The target is a DUF4268 domain-containing protein from an unclassified Streptomyces.

Target sequence (residues named without a prefix): MGIFGSPGGFQIVVLEYMPLRRFGLFQILLNGWPMGDGSTTAFYPHYCDLQDLARLAESGEPHERHQLSLGDTFDHMQVDAEMTDRAILFSFRSHDENSQWREAQVDKREFLTVWSQAAACIETILAQANES

Starting antibody Fv (heavy chain H: and light chain L:, each numbered sequentially): VH: QVQLQQSDAELVKPGASVKISCKASGYDFVRFTIHWVKQKPEQGLEWIGYILAKYGTTKYNEKFKGKATLTADKSSSTAYMQLNSLTSEDSAVYFCKMGAFLYWGQGTTLTVSS VL: DIVMTQSQKFMSTSLGNRVSVTCKASQNINHHVAWFQQKPGQSPKTLIYSSEYRESGVPDRFTGSGSGTDFTLTINNVQSEDLAEYFCQQHNGYSITFGGGTKLEIK

The predicted pose of the binder on its target:
């Protein structure tokens, strides 16, 4: 488990909950704002989504988009990621009709560094869950 | 181990109401959504809605707004679905489910008599 | 919203064969599909989520594949206990929709 990235900036939080090893808190913070409501989720869908986003950050064209699903209980959050030349533009809000869109940019190199650390953590968690 | 134990089958008259329960064990109940699903032969599976007990948050399929009411009791780790103004179209098996795709309850058969 | 279509309502096979159950989404849902098995008289059981991730306790002869709009559940070396109905479900957002189901019979 761990917290990866810079406080007040871009962070990814991975906290494993026992005994349901494949589940826990997965949270992305953008400019210190947490995405999602902090509900428990399966790690694998987020791993898949962020791996896809990482591929786009490495080789995607500007304006390419990826929609994030932030867990099996991600019920009030829409999160879109759009590529620019040097950054990922995140746009997010809850599905509540009164919610406002928020935006944040994350430098692609910063994203790739932080995600590589969080991904390794998740890979370890998932490997340990499969050994039992 | 995760378990969702639903209340027993119900036989009721048209116009009545029924409250189906779903008791959870083996995980932190308040931190996962409980979804409710209706199954009729020939019509397949329909999503009714969910509740997240931690905040009392509910969402409903528009088709079931006014028909179904979802509640939860944190202290007993139990979710409830009340169905109102029952008709024969409400005869079905109803499932609770942990999260969007995780574990299913055993189902509760509701029969609205003719 | 998102329509999940299972074009094959019924399939019949023999023990040991490989079968593929297909599911098509009306829009791109990335990897966000789950597969359930429902045996006669029982509740559904989760087999796979995120298109390919097998749930704990599910035999490795069940595999999932696909992304975007086209998804497949493959059952290798079909066993007699695989007599069931198989449903896909999208989990791309808070609103859940299901495929119509595919009933598998074992000759």
């Amino acid at each position: 488990m761990g917290i990866f990235g810079s406080p007040g900036g871009f962070q990814i939080v991975v906290l494993e909950y026992m005994p349901l090893r494949r589940f826990g808190l997965f949270q992305i913070l953008l400019n210190g704002w947490p995405m999602g409501d902090g509900s428990t989720t399966a790690f694998y869908p987020h791993y898949c989504d962020l791996q896809d986003l990482a591929r786009l950050a490495e080789s995607g064209e500007p304006h390419e988009r990826h929609q994030l699903s932030l867990g099996d209980t991600f019920d009030h959050m829409q999160v879109d990621a759009e590529m620019t030349d040097r950054a990922i533009l995140f746009s997010f809000r809850s599905h509540d009709e009164n919610s406002q869109w928020r935006e944040a940019q994350v430098d692609k190199r910063e994203f790739l560094t932080v995600w590589s650390q969080a991904a390794a953590c998740i890979e370890t968690i998932l490997a340990q869950a499969n050994e039992s | 181990q995760v378990q969702l134990q639903q209340s027993d089958a119900e036989l009721v008259k048209p116009g009545a109401s029924v409250k189906i329960s779903c008791k959870a064990s083996g995980y932190d109940f308040v931190r996962f959504t409980i979804h409710w699903v209706k199954q009729k032969p020939e019509q397949g599976l329909e999503w009714i809605g969910y509740i997240l007990a931690k905040y009392g948050t509910t969402k409903y399929n528009e088709k079931f707004k006014g028909k179904a009411t979802l509640t939860a009791d944190k202290s007993s780790s139990t979710a409830y679905m009340q169905l109102n103004s029952l008709t024969s179209e409400d005869s079905a098996v109803y499932f609770c489910k942990m999260g969007a795709f995780l574990y299913w309850g055993q189902g509760t058969t509701l029969t609205v008599s003719s | 919203d998102i329509v999940m279509t299972q074009s094959q309502k019924f399939m019949s096979t023999s023990l040991g064969n490989r079968v593929s159950v297909t599911c098509k989404a009306s829009q791109n849902i990335n990897h966000h599909v789950a597969w359930f098995q429902q045996k006669p008289g029982q509740s559904p059981k989760t087999l796979i989520y995120s298109s390919e991730y097998r749930e704990s306790g599910v035999p490795d002869r069940f595999t999932g594949s696909g992304s975007g709009t086209d998804f497949t559940l493959t059952i290798n070396n079909v066993q007699s206990e695989d007599l069931a109905e198989y449903f896909c479900q999208q989990h791309n957002g808070y609103s859940i929709t299901f495929g119509g189901g595919t009933k598998l019979e074992i000759k």

All structures and binding effects described here are computed predictions, not measurements.

## Mutant 1

H:Y50N + H:F101L + L:H31Y + L:Y94T is predicted to bind about as well as the starting design, which remains the reference, the best design so far. L:Tyr31 reaches further than histidine, resting against Cys48 and hydrogen bonding to Asp52. H:Asn50 meets Phe74, and L:Thr94 contacts His76 where tyrosine contacts His95. Meanwhile, H:Leu101 only grazes Ala42 and Asp72, which the phenylalanine packs against. Gains and losses may cancel.

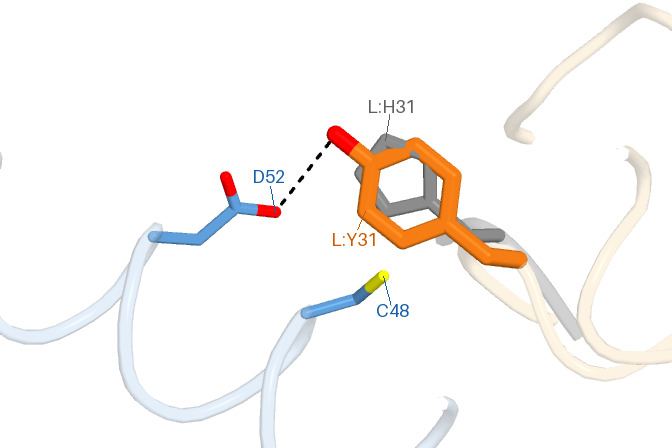
L:H31Y with Cys48 and Asp52, showing the old side chain in gray, the new one in orange and target residues in blue. Only one of the repeated predictions is pictured each time, with dashes for its possible hydrogen bonds; a bond that most other predictions lack is treated as absent in the text.

## Mutant 2

H:F32I + H:T33L + H:Y50V + L:Y94I brings a large predicted loss and is dropped. In the reference, H:Phe32 sits against Leu20, Phe23 and Thr40, H:Thr33 against Thr73, and L:Tyr94 against His95, while H:Tyr50 brushes His76. The mutant cannot be placed reliably on the target. Removing three aromatic rings may cost too much packing, but no single change can be blamed.

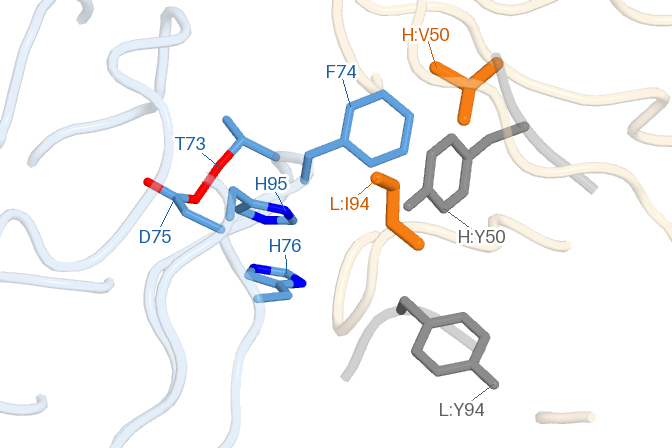
L:Y94I and H:Y50V with Thr73, Phe74, Asp75, His76 and His95.

## Mutant 3

H:A100Y + L:H32K is strongly disfavored by the calculation, so the reference stands. The small H:Ala100 lies against Asp72, and L:His32 hydrogen bonds to Asp49 while touching Ser69. A tyrosine might crowd the first site, or a lysine might fail to reproduce the histidine's fit, but the modelled complex is too uncertain to tell.

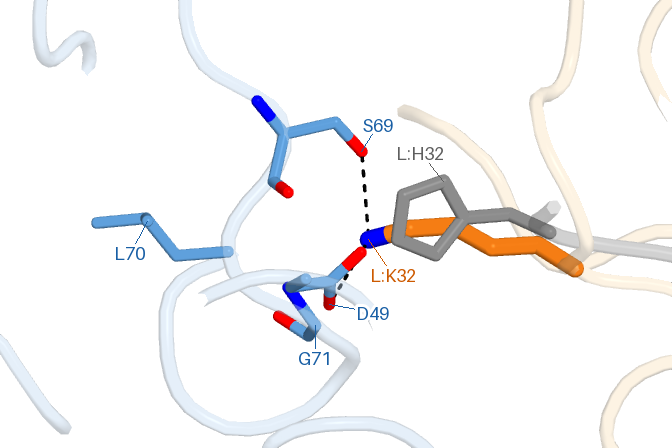
L:H32K with Asp49, Ser69, Leu70 and Gly71.

## Mutant 4

With H:A100R, the antibody is expected to be a stronger binder, and it becomes the reference. This CDR-H3 arginine keeps the alanine's contact with Asp72 and adds a salt bridge to Asp75. A long, positive side chain probably suits this acidic loop well enough to outweigh some packing lost by H:Phe101, L:Tyr49 and L:Ser50.

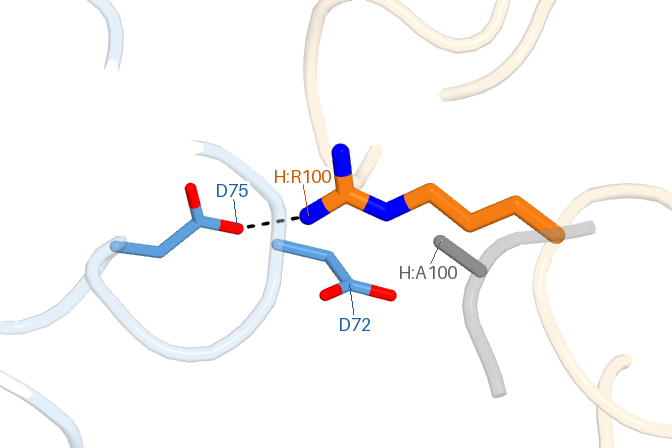
H:A100R with Asp72 and Asp75.

## Mutant 5

L:E52N + L:I96T gives a predicted gain, and both changes are carried forward. L:Asn52 in CDR-L2 hydrogen bonds to Tyr44, as the glutamate does, while neither L:Ile96 nor L:Thr96 steadily touches the target. Elsewhere, H:Leu52 meets Ser39, L:His31 meets Pro45, and L:His32 hydrogen bonds to Ser69. Removing a negative charge may help against an acidic surface, but the effects of the two changes cannot be separated.

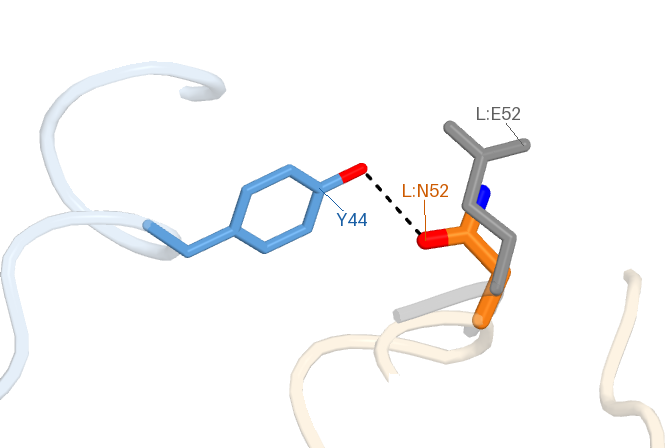
L:E52N with Tyr44.

## Mutant 6

L:Y53F is predicted to be damaging, and the reference keeps its tyrosine. Both rings lie against Arg22 and Tyr44 from CDR-L2, and the phenylalanine also touches Leu126. Removing the hydroxyl breaks no modelled hydrogen bond to the target, so the contacts do not explain the loss.

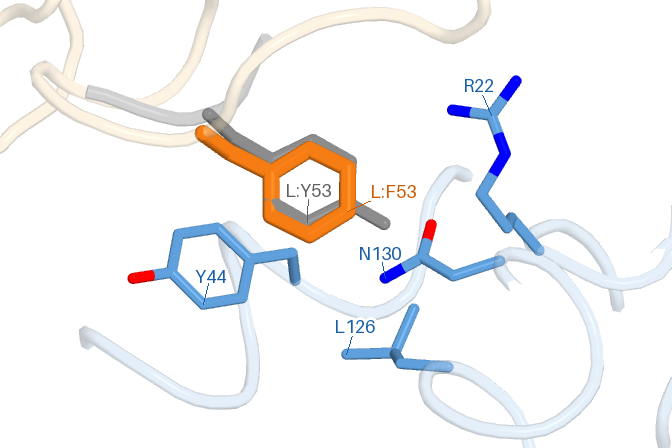
L:Y53F with Arg22, Tyr44, Leu126 and Asn130.

## Mutant 7

H:T33K is favored by the calculation and joins the reference. By this stage, H:Thr33 in CDR-H1 has no steady contact with the target. The lysine forms a salt bridge with Asp37, lies along Ser39 and hydrogen bonds to the backbone of Asp72. Its length and charge appear to put an idle position to work, engaging two target loops at once, although a few contacts elsewhere disappear.

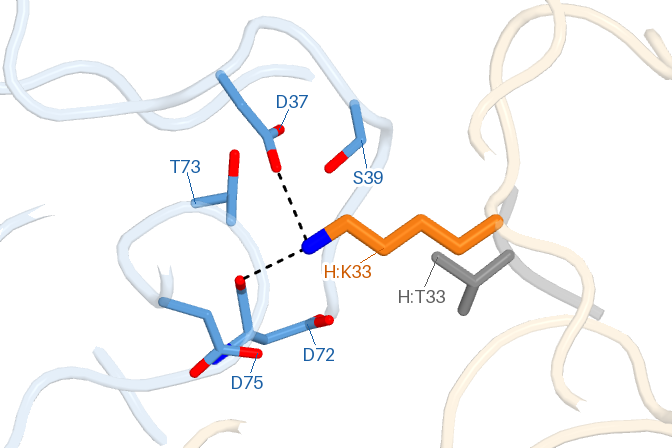
H:T33K with Asp37, Ser39, Asp72, Thr73 and Asp75.

## Mutant 8

L:N30R + L:Y53F leaves predicted binding about the same and is not adopted. L:Asn30 in CDR-L1 only skims Ser69, whereas arginine hydrogen bonds to that residue's backbone and forms salt bridges with Asp49 and Asp52. L:Phe53 preserves the packing against Arg22 and Tyr44. This pair alone cannot show whether the changes offset each other or are both neutral.

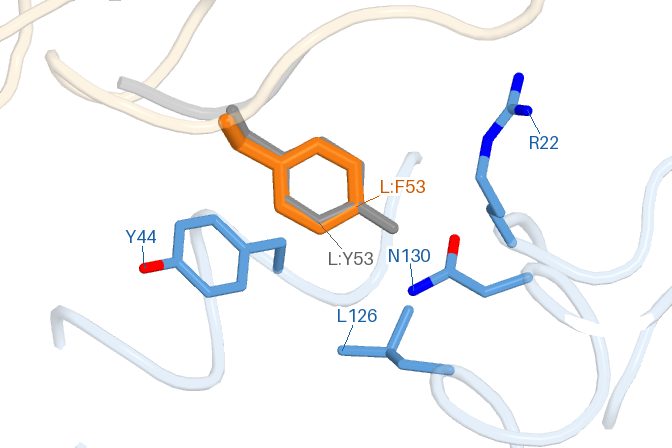
L:Y53F beside Arg22, Tyr44, Leu126 and Asn130.

## Mutant 9

L:N30R alone yields neither a predicted gain nor a loss, leaving the reference unchanged. The arginine again pairs with Asp49 and Asp52 and bonds to the Ser69 backbone, while L:Ser50 loses its contact with Pro45. Salt bridges must repay the cost of shedding water and immobilizing a flexible side chain, and these may only break even.

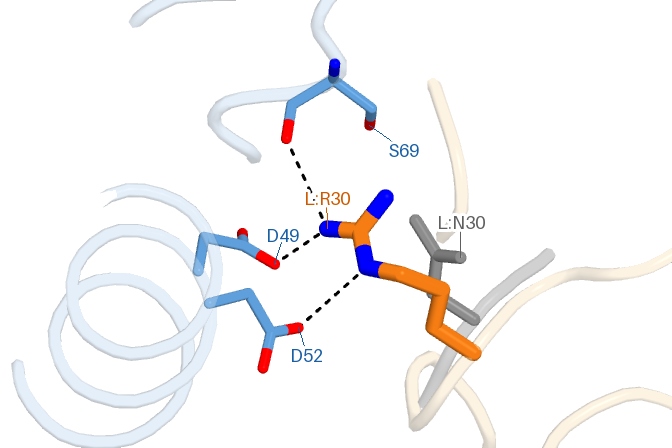
L:N30R with Asp49, Asp52 and Ser69.

## Mutant 10

L:Y53F alone is now predicted to be tolerated, though it offers no gain and is not kept. Either ring contacts Arg22 and Tyr44. The reference differs from that of mutant 6 only by H:T33K, so the effect may depend on the surrounding sequence or reflect variability in the calculation.

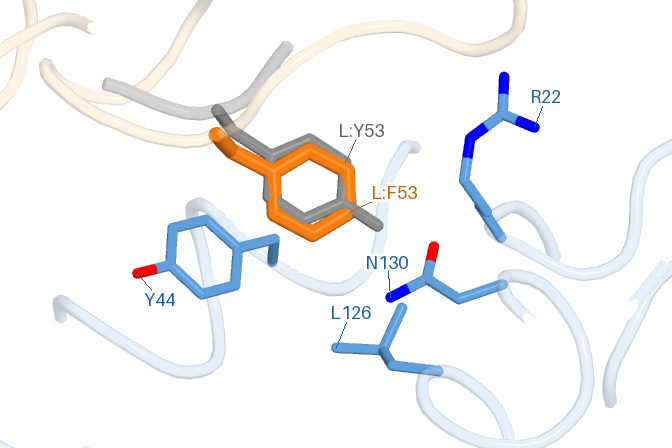
L:Y53F shown with Arg22, Tyr44, Leu126 and Asn130.

## Mutant 11

H:L102I is neutral in the calculation, so leucine stays. Both isomers rest against Phe23 from CDR-H3, suggesting that this hydrophobic contact accepts either branching pattern.

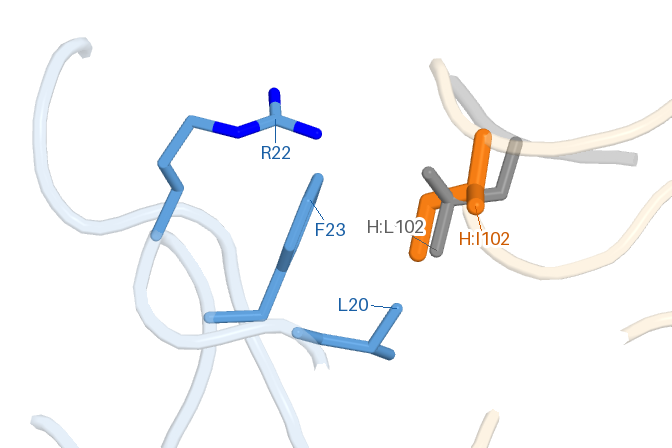
H:L102I with Leu20, Arg22 and Phe23.

## Mutant 12

The H:K59A mutant is expected to be neither a stronger nor a weaker binder, and the reference holds. Shortening this CDR-H2 side chain removes its contact with His76, while H:Phe32 gains one with Phe23. The lysine's contact seems to contribute little, or to be easily compensated.

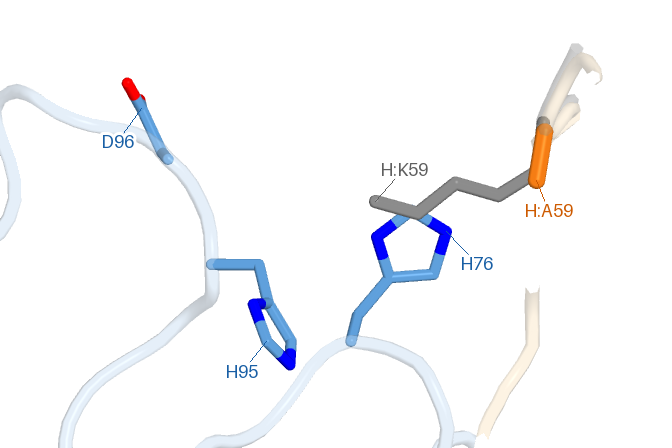
H:K59A with His76, His95 and Asp96.

## Mutant 13

H:Y50R makes no clear difference to predicted binding and is set aside. H:Tyr50 in CDR-H2 hardly reaches Asp75, whereas arginine forms a salt bridge with it. However, H:Arg100 loses its own bridge to that aspartate. The two arginines appear to compete for one partner, so the interaction simply moves.

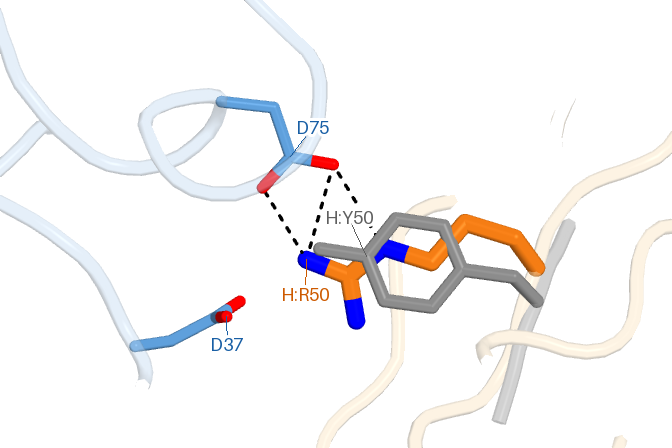
H:Y50R with Asp37 and Asp75.

## Mutant 14

H:R31N is predicted to be tolerated, without improving on the reference, which is retained. Both arginine and asparagine at this CDR-H1 position hydrogen bond to Thr40, backbone to backbone. Because that bond uses no side-chain atoms, the residue's identity probably matters little.

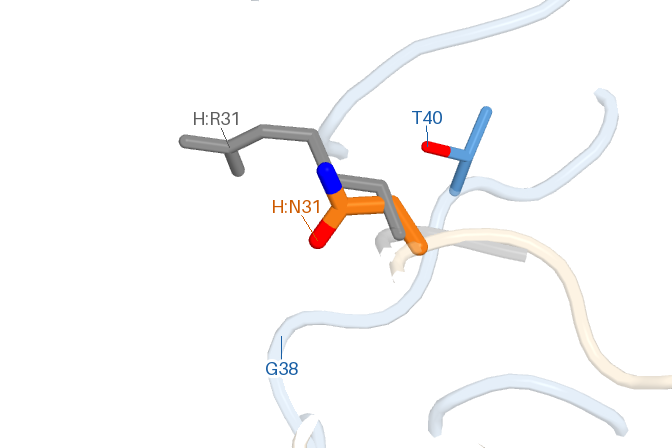
H:R31N with Gly38 and Thr40.

## Mutant 15

H:R31G + H:R100K + L:Y53F + L:Y94F is predicted to be advantageous and becomes the reference. H:Gly31 preserves the backbone bond to Thr40, and H:Lys100 keeps the Asp75 salt bridge while giving up contact with Asp72. L:Phe53 still meets Arg22 and Tyr44. L:Phe94 stays against Asp75 but lacks the hydrogen bond that the tyrosine's backbone makes to it.

The new contacts arise elsewhere: H:Phe32 meets Phe23, L:His91 meets Pro45, and H:Lys54 hydrogen bonds to the Gly38 backbone. The interface may settle into a better fit, but no individual change can take the credit.

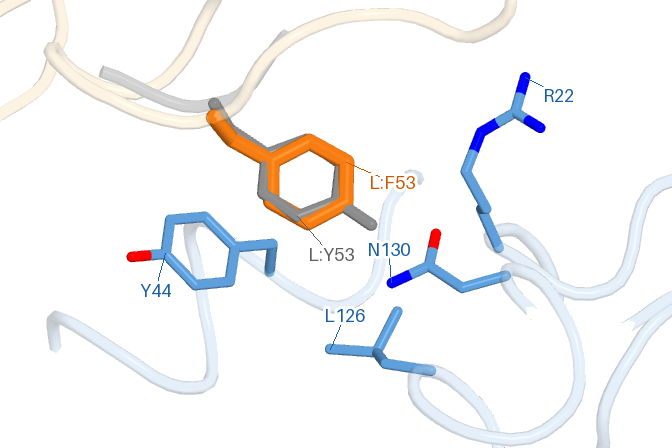
L:Y53F alongside Arg22, Tyr44, Leu126 and Asn130.

## The final design

Mutant 15 is the best overall, with a large predicted gain over the start. It carries H:R31G + H:T33K + H:A100K + L:E52N + L:Y53F + L:Y94F + L:I96T.

Final sequence: VH: QVQLQQSDAELVKPGASVKISCKASGYDFVGFKIHWVKQKPEQGLEWIGYILAKYGTTKYNEKFKGKATLTADKSSSTAYMQLNSLTSEDSAVYFCKMGKFLYWGQGTTLTVSS VL: DIVMTQSQKFMSTSLGNRVSVTCKASQNINHHVAWFQQKPGQSPKTLIYSSNFRESGVPDRFTGSGSGTDFTLTINNVQSEDLAEYFCQQHNGFSTTFGGGTKLEIK

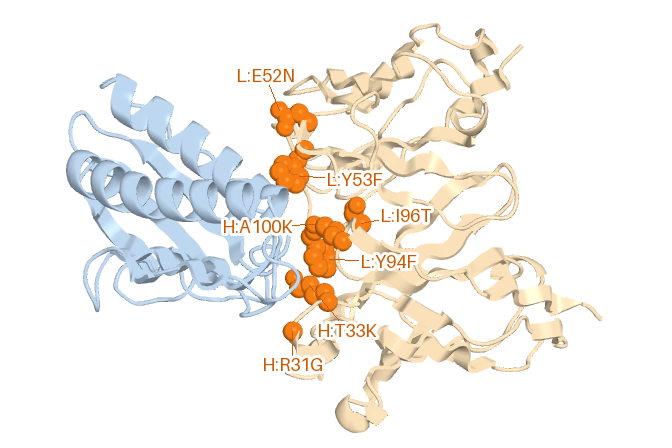
The final complex, with the target in pale blue, the binder in pale orange and side chains that differ from the start as orange spheres.

## What this target wants from a binder

The predictions most clearly favor long, positive side chains at two heavy-chain positions: lysine at H:33 for Asp37 and the Asp72 backbone, and arginine or lysine at H:100 for Asp75. Further positive charge brings no predicted benefit at L:30, or at H:50, where it meets an aspartate that is already paired.

Around these charges, the favored designs keep aromatic or hydrophobic packing: H:Phe32 against Tyr17, Phe23 and Thr40, leucine or isoleucine at H:102 against Phe23, L:Tyr49 against Ala42 and Pro45, and a ring at L:53 against Arg22 and Tyr44. They also keep polar partners, with L:His32 for Asp49, L:Asn52 for Tyr44 and L:Glu55 for Arg22. Position H:31 works through its backbone and accepts very different residues.

The predictions argue against replacing the rings at H:32, H:50 and L:94 with aliphatic side chains alongside H:T33L, and against combining tyrosine at H:100 with lysine at L:32. Both warnings apply to the combinations, since none of those changes is tested alone.